Biochemist: Which surface of the target, a bacterial DUF721 domain-containing protein, does this 82-residue minibinder cover?

The target sequence is MKSVSREIEAIVKGLGLYEKVRLYTLRRDFRGTIPPPLSDHLFPVSLTKGTLLVYVDSTQWLYEVRNHTEEIRKRLSAYGVRNVRFKLGRVYRKRERPVRHDRDKVEIPDSLRDYVDAEIKDPAVRDSILSAITASINRPRRP

The starting binder is MKEMMKIVKVLLKILNLLFDYTGDLDYILNFLDYMKDIMDEVFEKAKKNKKNPKEAKEIYEGFKEVLNELKELLEEEEEENQ

Modelled complex:
């Protein structure tokens, strides 16, 4: 009775991939949706079941942002946000990554390698997956 | 074609974990492209075996449809959000 497409979609939903896509698009649009200077001190960390966790980079800004919680929630509702939580934490900006030399190779985490090794028995497929992970996280940035 | 579906599950789980490791769209889009390439290879192997060619094709096409949907959502300019 279940189609293959329905089974694959259930996996996607079960992993929360649609919410992660929404979080990415929210991050992309963030400065256009929440005006500076407030947006300069906020970083959307996770979106789970409609709750957006946002890091704030200082106690001063954490206090300030609480005066704007309802406005922020309303502006972000188009991304599936129903509730917003603020916590102290690091605020990252996409363009702030340092220039890396060729020797700045990022290794696959051991837990991820172990997972692939345990689940995929075909050595050619396993090697392809591990190579794709490595290539994806080591891609040079576009200017 | 239990092996093909297992590969699908693994690839989707890795994609999910990559969202946690990086906030950079380029890395996610690169992996989506590689996932397509990997499944092309797996499907060609399944066609040579000819054990369940209908099921293998259904899994392959269903997976690529999901990848295209995710890629379109990630690349879409959200002008309707305005």
């Amino acid at each position: 009775m279940k189609s293959v497409s329905r089974e694959i979609e259930a996996i996607v939903k079960g992993l929360g991939l649609y919410e992660k896509v929404r979080l990415y698009t929210l991050r992309r649009d963030f400065r256009g949706t929440i005006p500076p200077p407030l947006s300069d001190h906020l970083f959307p960390v996770s979106l789970t079941k409609g709750t957006l966790l946002v890091y704030v980079d200082s106690t001063q800004w954490l206090y300030e942002v609480r005066n704007h919680t309802e406005e922020i929630r309303k502006r972000l509702s188009a991304y599936g946000v129903r509730n917003v939580r603020f916590k102290l934490g690091r605020v990252y900006r996409k363009r702030e990554r340092p220039v890396r030399h060729d020797r700045d190779k990022v290794e696959i985490p051991d837990s991820l390698r172990d997972y692939v090794d345990a689940e995929i028995k075909d050595p050619a497929v396993r090697d392809s997956i591990l190579s794709a992970i490595t290539a994806s996280i080591n891609r040079p940035r576009r200017p | 074609m239990k092996e093909m579906m297992k590969i699908v599950k693994v690839l989707l789980k890795i994609l999910n974990l990559l969202f946690d490791y990086t906030g950079d769209l380029d890395y996610i889009l690169n992996f989506l492209d590689y996932m397509k390439d990997i499944m092309d290879e797996v499907f060609e192997k399944a066609k040579k075996n000819k054990k369940n060619p209908k099921e293998a094709k259904e899994i392959y096409e269903g997976f690529k449809e999901v990848l295209n949907e995710l890629k379109e959502l990630l690349e879409e300019e959200e002008e309707e959000n305005q």

Structural biologist: A largely helical face formed by two distant stretches of the target chain. Binder helix 1 lies against target Ile8, Ile11 and Leu17 from one stretch, and Tyr115, Ile120 and Ile129 from the other. Helix 2 follows the target from Asp122 to Arg139, while helix 3 covers its Val4, Tyr18 and Val21. All the structures and binding outcomes here are computer predictions, not measurements.

Biochemist: How does Glu77Ser, in binder helix 3, look for binding?

Structural biologist: Promising: predicted binding improves. Glutamate has no steady partner, whereas serine rests against target Thr25 and hydrogen-bonds through its backbone to target Arg28. A small, uncharged side chain may let this end of the helix settle closer. This candidate becomes the running best, and Ser77 carries forward.

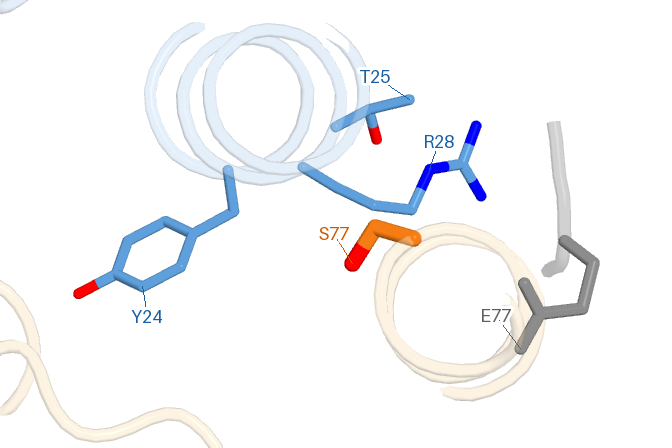
Glu77Ser near target Tyr24, Thr25 and Arg28, with the old binder overlaid on the new pose, the old side chain gray, the new one orange and target residues blue. Dashes in these pictures mark polar contacts in a single prediction; the text counts only contacts that most of the models share.

Biochemist: Compared with the running best, does Val8Met in helix 1 improve binding?

Structural biologist: No, predicted binding declines. Both side chains touch target Ile8, but binder Met5 now loses that same residue and binder Leu12 loses target Val12. The longer methionine probably crowds its neighbours in a space that suits valine. Val8 stays.

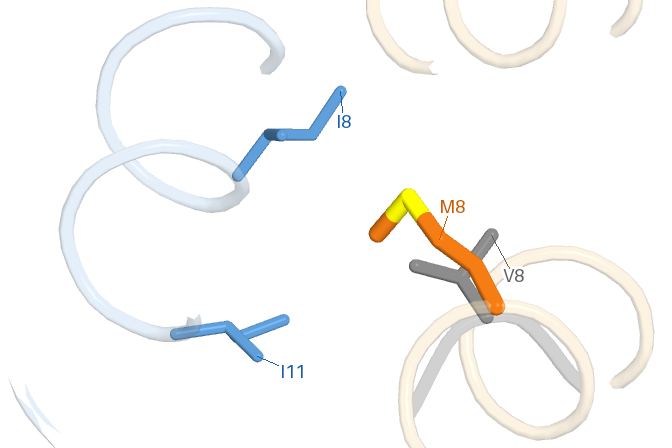
Val8Met beside target Ile8 and Ile11.

Biochemist: Summarise the binding consequence of Lys50Ser.

Structural biologist: Unaltered binding, as modelled. The position lies in a binder loop, and neither residue has a steady contact with the target, so there is little to gain or lose. The running best stands.

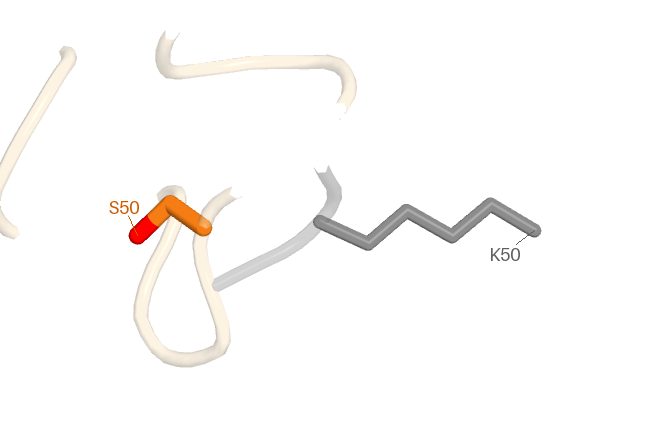
Lys50Ser, with no target residue close enough to be drawn.

Biochemist: Does Tyr27Asp in helix 2 undermine what the running best does well?

Structural biologist: No, it is predicted to keep pace. Tyrosine hydrogen-bonds to target Arg100 and lies against target Ser136 and Ile137. Aspartate trades these for salt bridges to target Arg139 and Arg141. An acid suits this arginine-rich patch, but seemingly only makes up for the lost contacts, so Tyr27 remains.

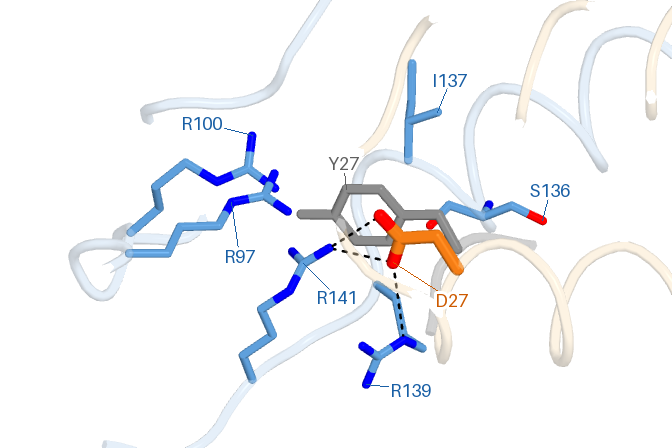
Tyr27Asp among target Arg97, Arg100, Ser136, Ile137, Arg139 and Arg141.

Biochemist: How does Tyr27Asp look when paired with Glu69Asp in helix 3?

Structural biologist: Unremarkable, with predicted binding unchanged. Binder Asp27 forms the same two salt bridges. Binder Glu69 touches and hydrogen-bonds to target Tyr18, which the shorter aspartate hardly reaches. Since Tyr27Asp alone is also neutral, that bond appears dispensable. Neither substitution is kept.

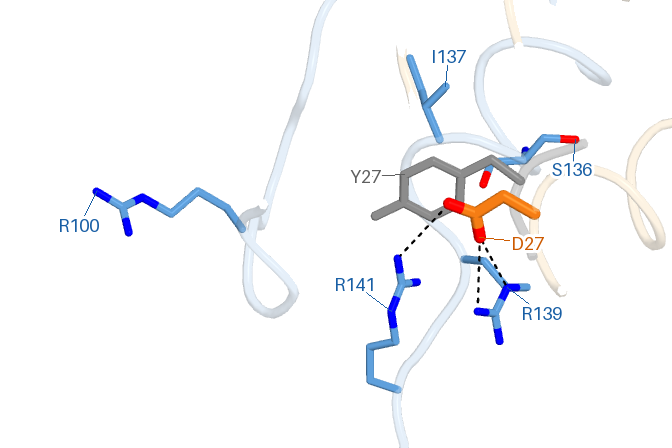
Tyr27Asp with target Arg100, Ser136, Ile137, Arg139 and Arg141.

Biochemist: Does Ile7Asn with Leu70Met bind better than the running best?

Structural biologist: No, predicted binding falls sharply, and the binder cannot be placed on the target with confidence. In the running best, Ile7 of helix 1 sits against target Ile120 and Val125, and Leu70 of helix 3 against target Tyr18. A polar amide in that hydrophobic patch is a plausible cause, but the two substitutions cannot be separated. Both are dropped.

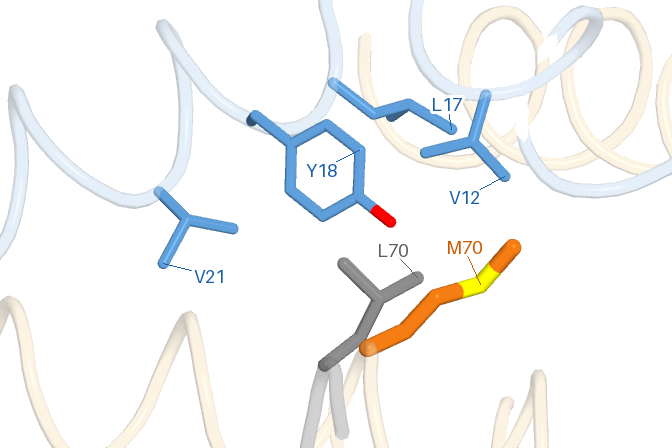
Leu70Met overlaid on the earlier design's pose, near target Val12, Leu17, Tyr18 and Val21.

Biochemist: What is the binding consequence of Leu15His in helix 1?

Structural biologist: Essentially none is predicted. Histidine leans on target Leu17 just as leucine does, although binder Leu12 loses that contact and binder Leu70 picks it up. The ring apparently offers enough surface to stand in for leucine, without any advantage. The running best is unchanged.

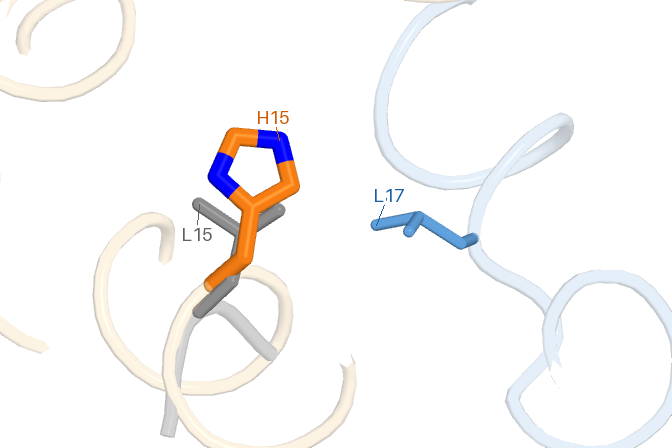
Leu15His against target Leu17.

Biochemist: Do Asn16Met in helix 1 and Leu74Trp in helix 3 undermine the running best?

Structural biologist: No, the pair holds level in the prediction. Binder Met16 gives up asparagine's hydrogen bonds to target Lys20, lying instead along that lysine and target Leu17. Position 74 exchanges target Val21 for Thr25 and a backbone hydrogen bond to Arg28, which also forms a salt bridge with binder Glu78. Gains and losses may cancel, and neither substitution is adopted.

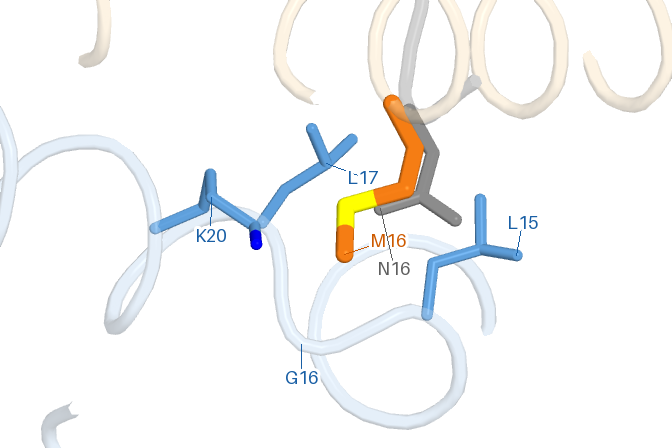
Asn16Met near target Leu15, Gly16, Leu17 and Lys20.

Biochemist: How do Lys6Arg and Leu17Gln, both in helix 1, look for binding?

Structural biologist: Much the same as the running best, by prediction. Binder Lys6 rests on target Glu119, while arginine only grazes Glu119 and Lys121. Binder Leu17 touches target Leu112, and glutamine finds no lasting partner. These contacts seem peripheral, but the candidate offers no gain and is set aside.

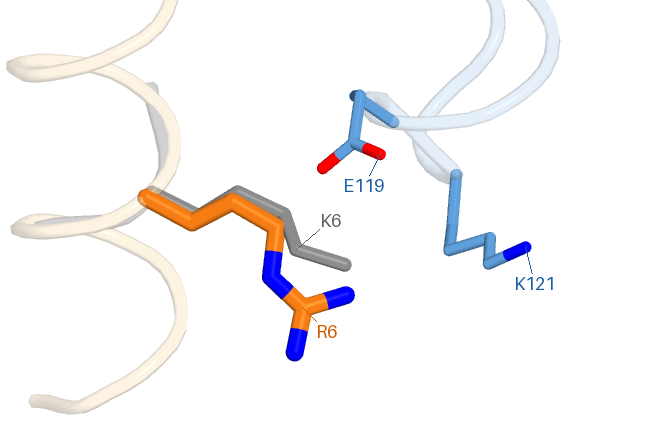
Lys6Arg near target Glu119 and Lys121.

Biochemist: Against the running best, does Phe19Trp in helix 1 with Tyr34Phe in helix 2 improve binding?

Structural biologist: No, computed binding declines. Binder Phe19 spans target Leu17, Lys20 and Tyr24, whereas tryptophan touches Lys20 and Val21. Position 34 keeps target Ala132 and Ala135 without its hydroxyl. The bulkier ring at 19 may fit less well, though the missing hydroxyl could also matter. Both original residues stay.

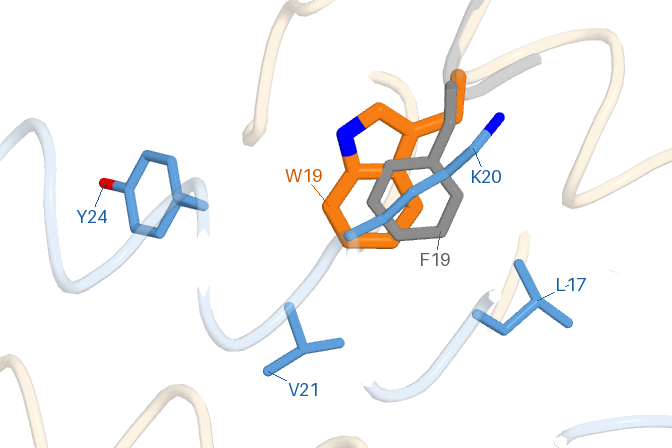
Phe19Trp among target Leu17, Lys20, Val21 and Tyr24.

Biochemist: Summarise the effect on binding of Phe31Ile with Tyr34Glu, both in helix 2.

Structural biologist: Reduced binding is predicted. Isoleucine still touches target Ala132, Ile133 and Ser136, but the backbone hydrogen bond to Ser136 goes. Glutamate keeps target Ala132 and loses Ala135, and binder Asn30 loses its contacts with target Ser136 and Arg139. Broad rings probably cover these small alanines better, though neither substitution is isolated. The candidate is discarded.

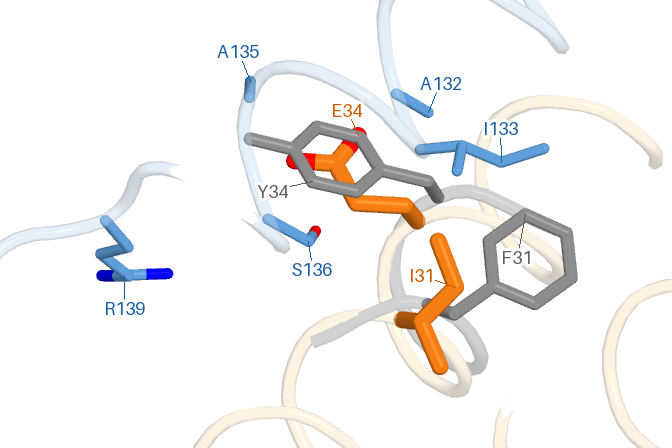
Phe31Ile and Tyr34Glu facing target Ala132, Ile133, Ala135, Ser136 and Arg139.

Biochemist: Does Leu15Asn in helix 1 with Gly62Leu in helix 3 undermine the running best?

Structural biologist: Yes, severely, according to the prediction. Asparagine only brushes target Leu17, and binder Phe19 loses that residue too. Binder Gly62 just skims target Ser5 and Ile8, while leucine presses on Val4 and Ser5. Because histidine is tolerated at 15, polarity alone is an unlikely explanation. Asparagine may be too small, or the new leucine may wedge the helices apart. Neither is kept.

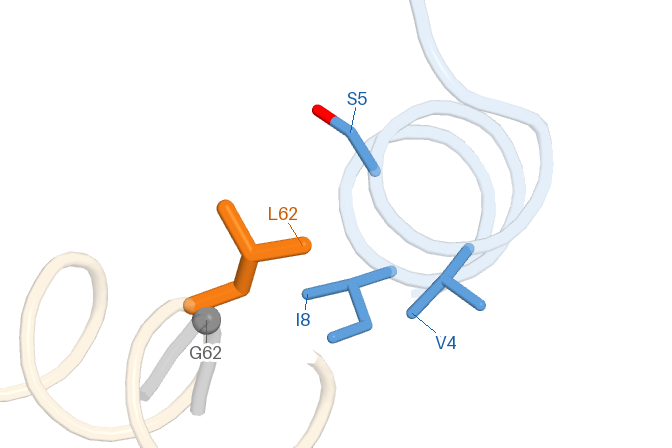
Gly62Leu near target Val4, Ser5 and Ile8.

Biochemist: How does Leu25Met with Lys45Tyr, at opposite ends of helix 2, look?

Structural biologist: Very poor: predicted binding deteriorates greatly. Methionine preserves leucine's contact with target Tyr24, although binder Phe19 loses its own. Tyrosine cannot replace the salt bridge from binder Lys45 to target Asp122 and finds no steady partner. Losing that charge pair is a reasonable suspect, but the methionine may contribute. The running best stands.

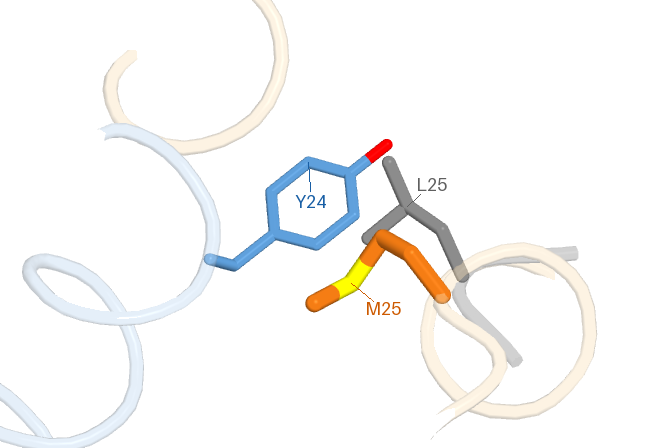
Leu25Met beside target Tyr24.

Biochemist: Does Val42Asn in helix 2 with Glu80Gln in helix 3 improve on the running best?

Structural biologist: No, binding is predicted to be far weaker. Position 42 leaves target Val125 to hydrogen-bond with Ser128. The pose shifts, and binder Ile7 and Leu11 lose target Val125 and Ile129. Glutamine at 80 removes a like charge near target Asp29, which should be harmless, so I suspect the disturbed hydrophobic patch, without a single substitution to confirm it. Both are rejected.

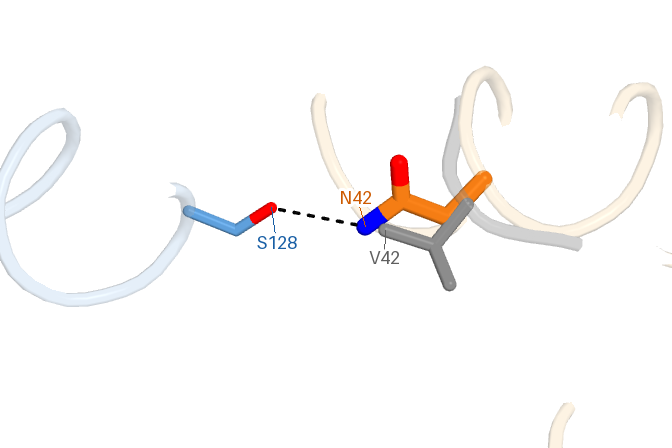
Val42Asn near target Ser128, with the old binder overlaid on the new pose.

Biochemist: What does Asn16His alone do to binding?

Structural biologist: It leaves predicted binding unaltered. Histidine gives up the hydrogen bonds to target Lys20 and the contact with target Leu17, but still touches target Leu15 and now bonds to its backbone. Together with the methionine candidate, this suggests an accommodating position. Asn16 stays.

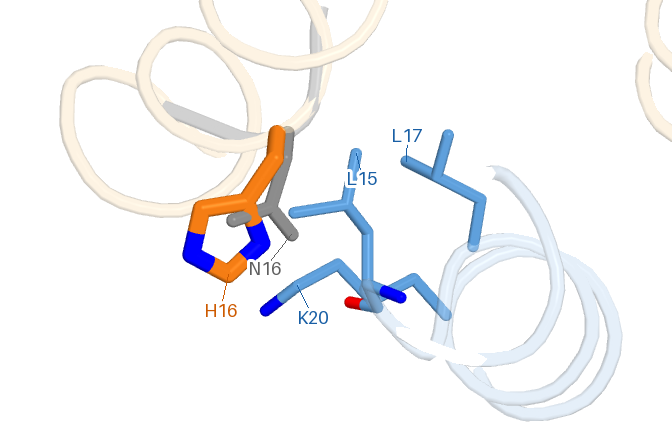
Asn16His near target Leu15, Leu17 and Lys20.

Biochemist: Does Leu73Met in helix 3 undermine the running best?

Structural biologist: No, modelled binding keeps pace. Methionine retains leucine's contact with target Val21 and also reaches Tyr18. Either hydrophobic side chain seems to serve, and the extra contact brings no evident benefit, so Leu73 remains.

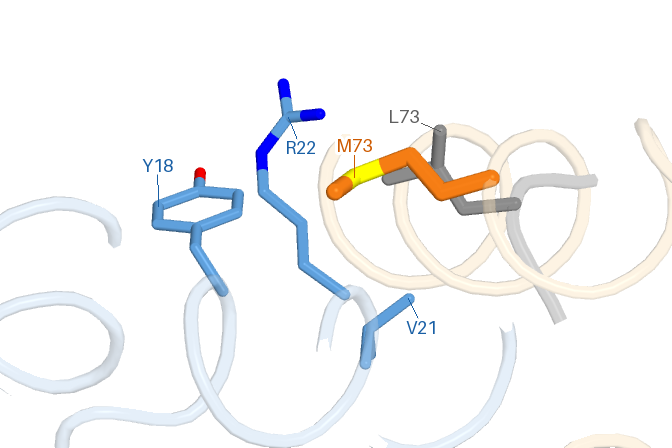
Leu73Met near target Tyr18, Val21 and Arg22.

Biochemist: How does Glu69Arg with Asn81His, both in helix 3, look for binding?

Structural biologist: Promising: predicted binding improves. Arginine keeps glutamate's packing and hydrogen bond with target Tyr18 and adds a salt bridge to target Glu9. Binder Asn81 bonds to the backbone of target Arg28, whereas histidine lies against target Asp29 and hydrogen-bonds to it. Both now complement an acidic residue, so either or both may account for the gain. The pair is carried forward.

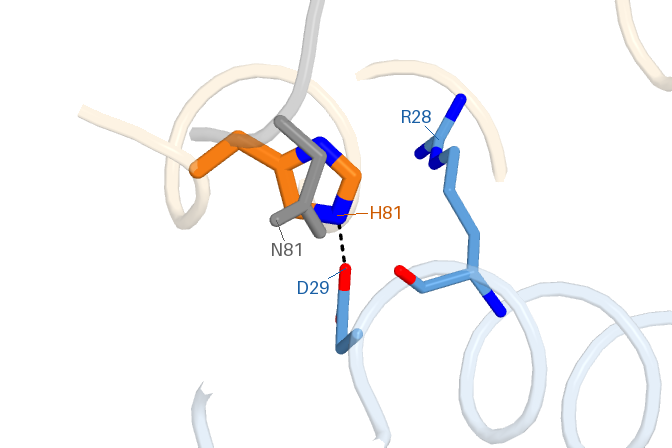
Asn81His near target Arg28 and Asp29, with the old binder overlaid on the new pose.

Biochemist: Which design is best overall?

Structural biologist: That last candidate, carrying Glu77Ser, Glu69Arg and Asn81His. It has a confidently modelled interface and is predicted to bind far better than the starting binder.

Its sequence is MKEMMKIVKVLLKILNLLFDYTGDLDYILNFLDYMKDIMDEVFEKAKKNKKNPKEAKEIYEGFKEVLNRLKELLEESEEEHQ

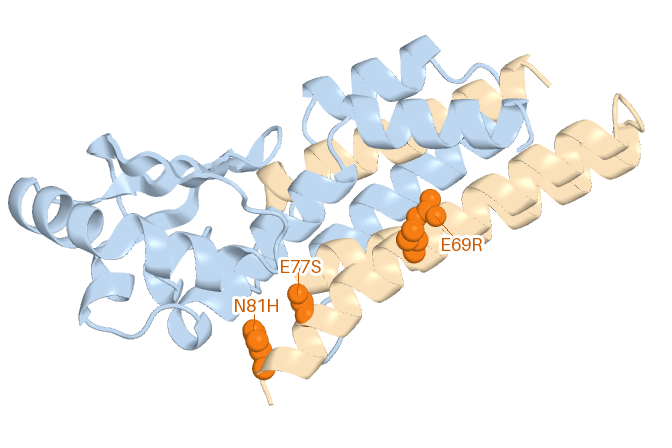
The whole final complex, with the target pale blue, the binder pale orange and the side chains that differ from the start as orange spheres.

Biochemist: So what does this target want from a binder?

Structural biologist: The predictions favor a preserved hydrophobic centre with well-matched polar edges. That means compact binder Val8 against target Ile8, and aliphatic binder Ile7, Leu11 and Val42 over target Ile120, Val125 and Ile129. Binder Phe19 covers target Leu17 and Tyr24, while binder Phe31 and Tyr34 lay their rings around target Ala132. At the edges, they favor binder Lys45 opposite target Asp122, small Ser77 beside target Thr25, and the pairing of Arg69 and His81 with target Glu9 and Asp29. Binder positions 16, 27, 50 and 73 tolerate the alternatives tried.

They disfavor a longer side chain at binder position 8. Less certainly, since these substitutions come in pairs, they also argue against polar residues at 7 and 42, extra bulk at 19 and 62, asparagine at 15, and losing the rings at 31 and 34 or the positive charge at 45.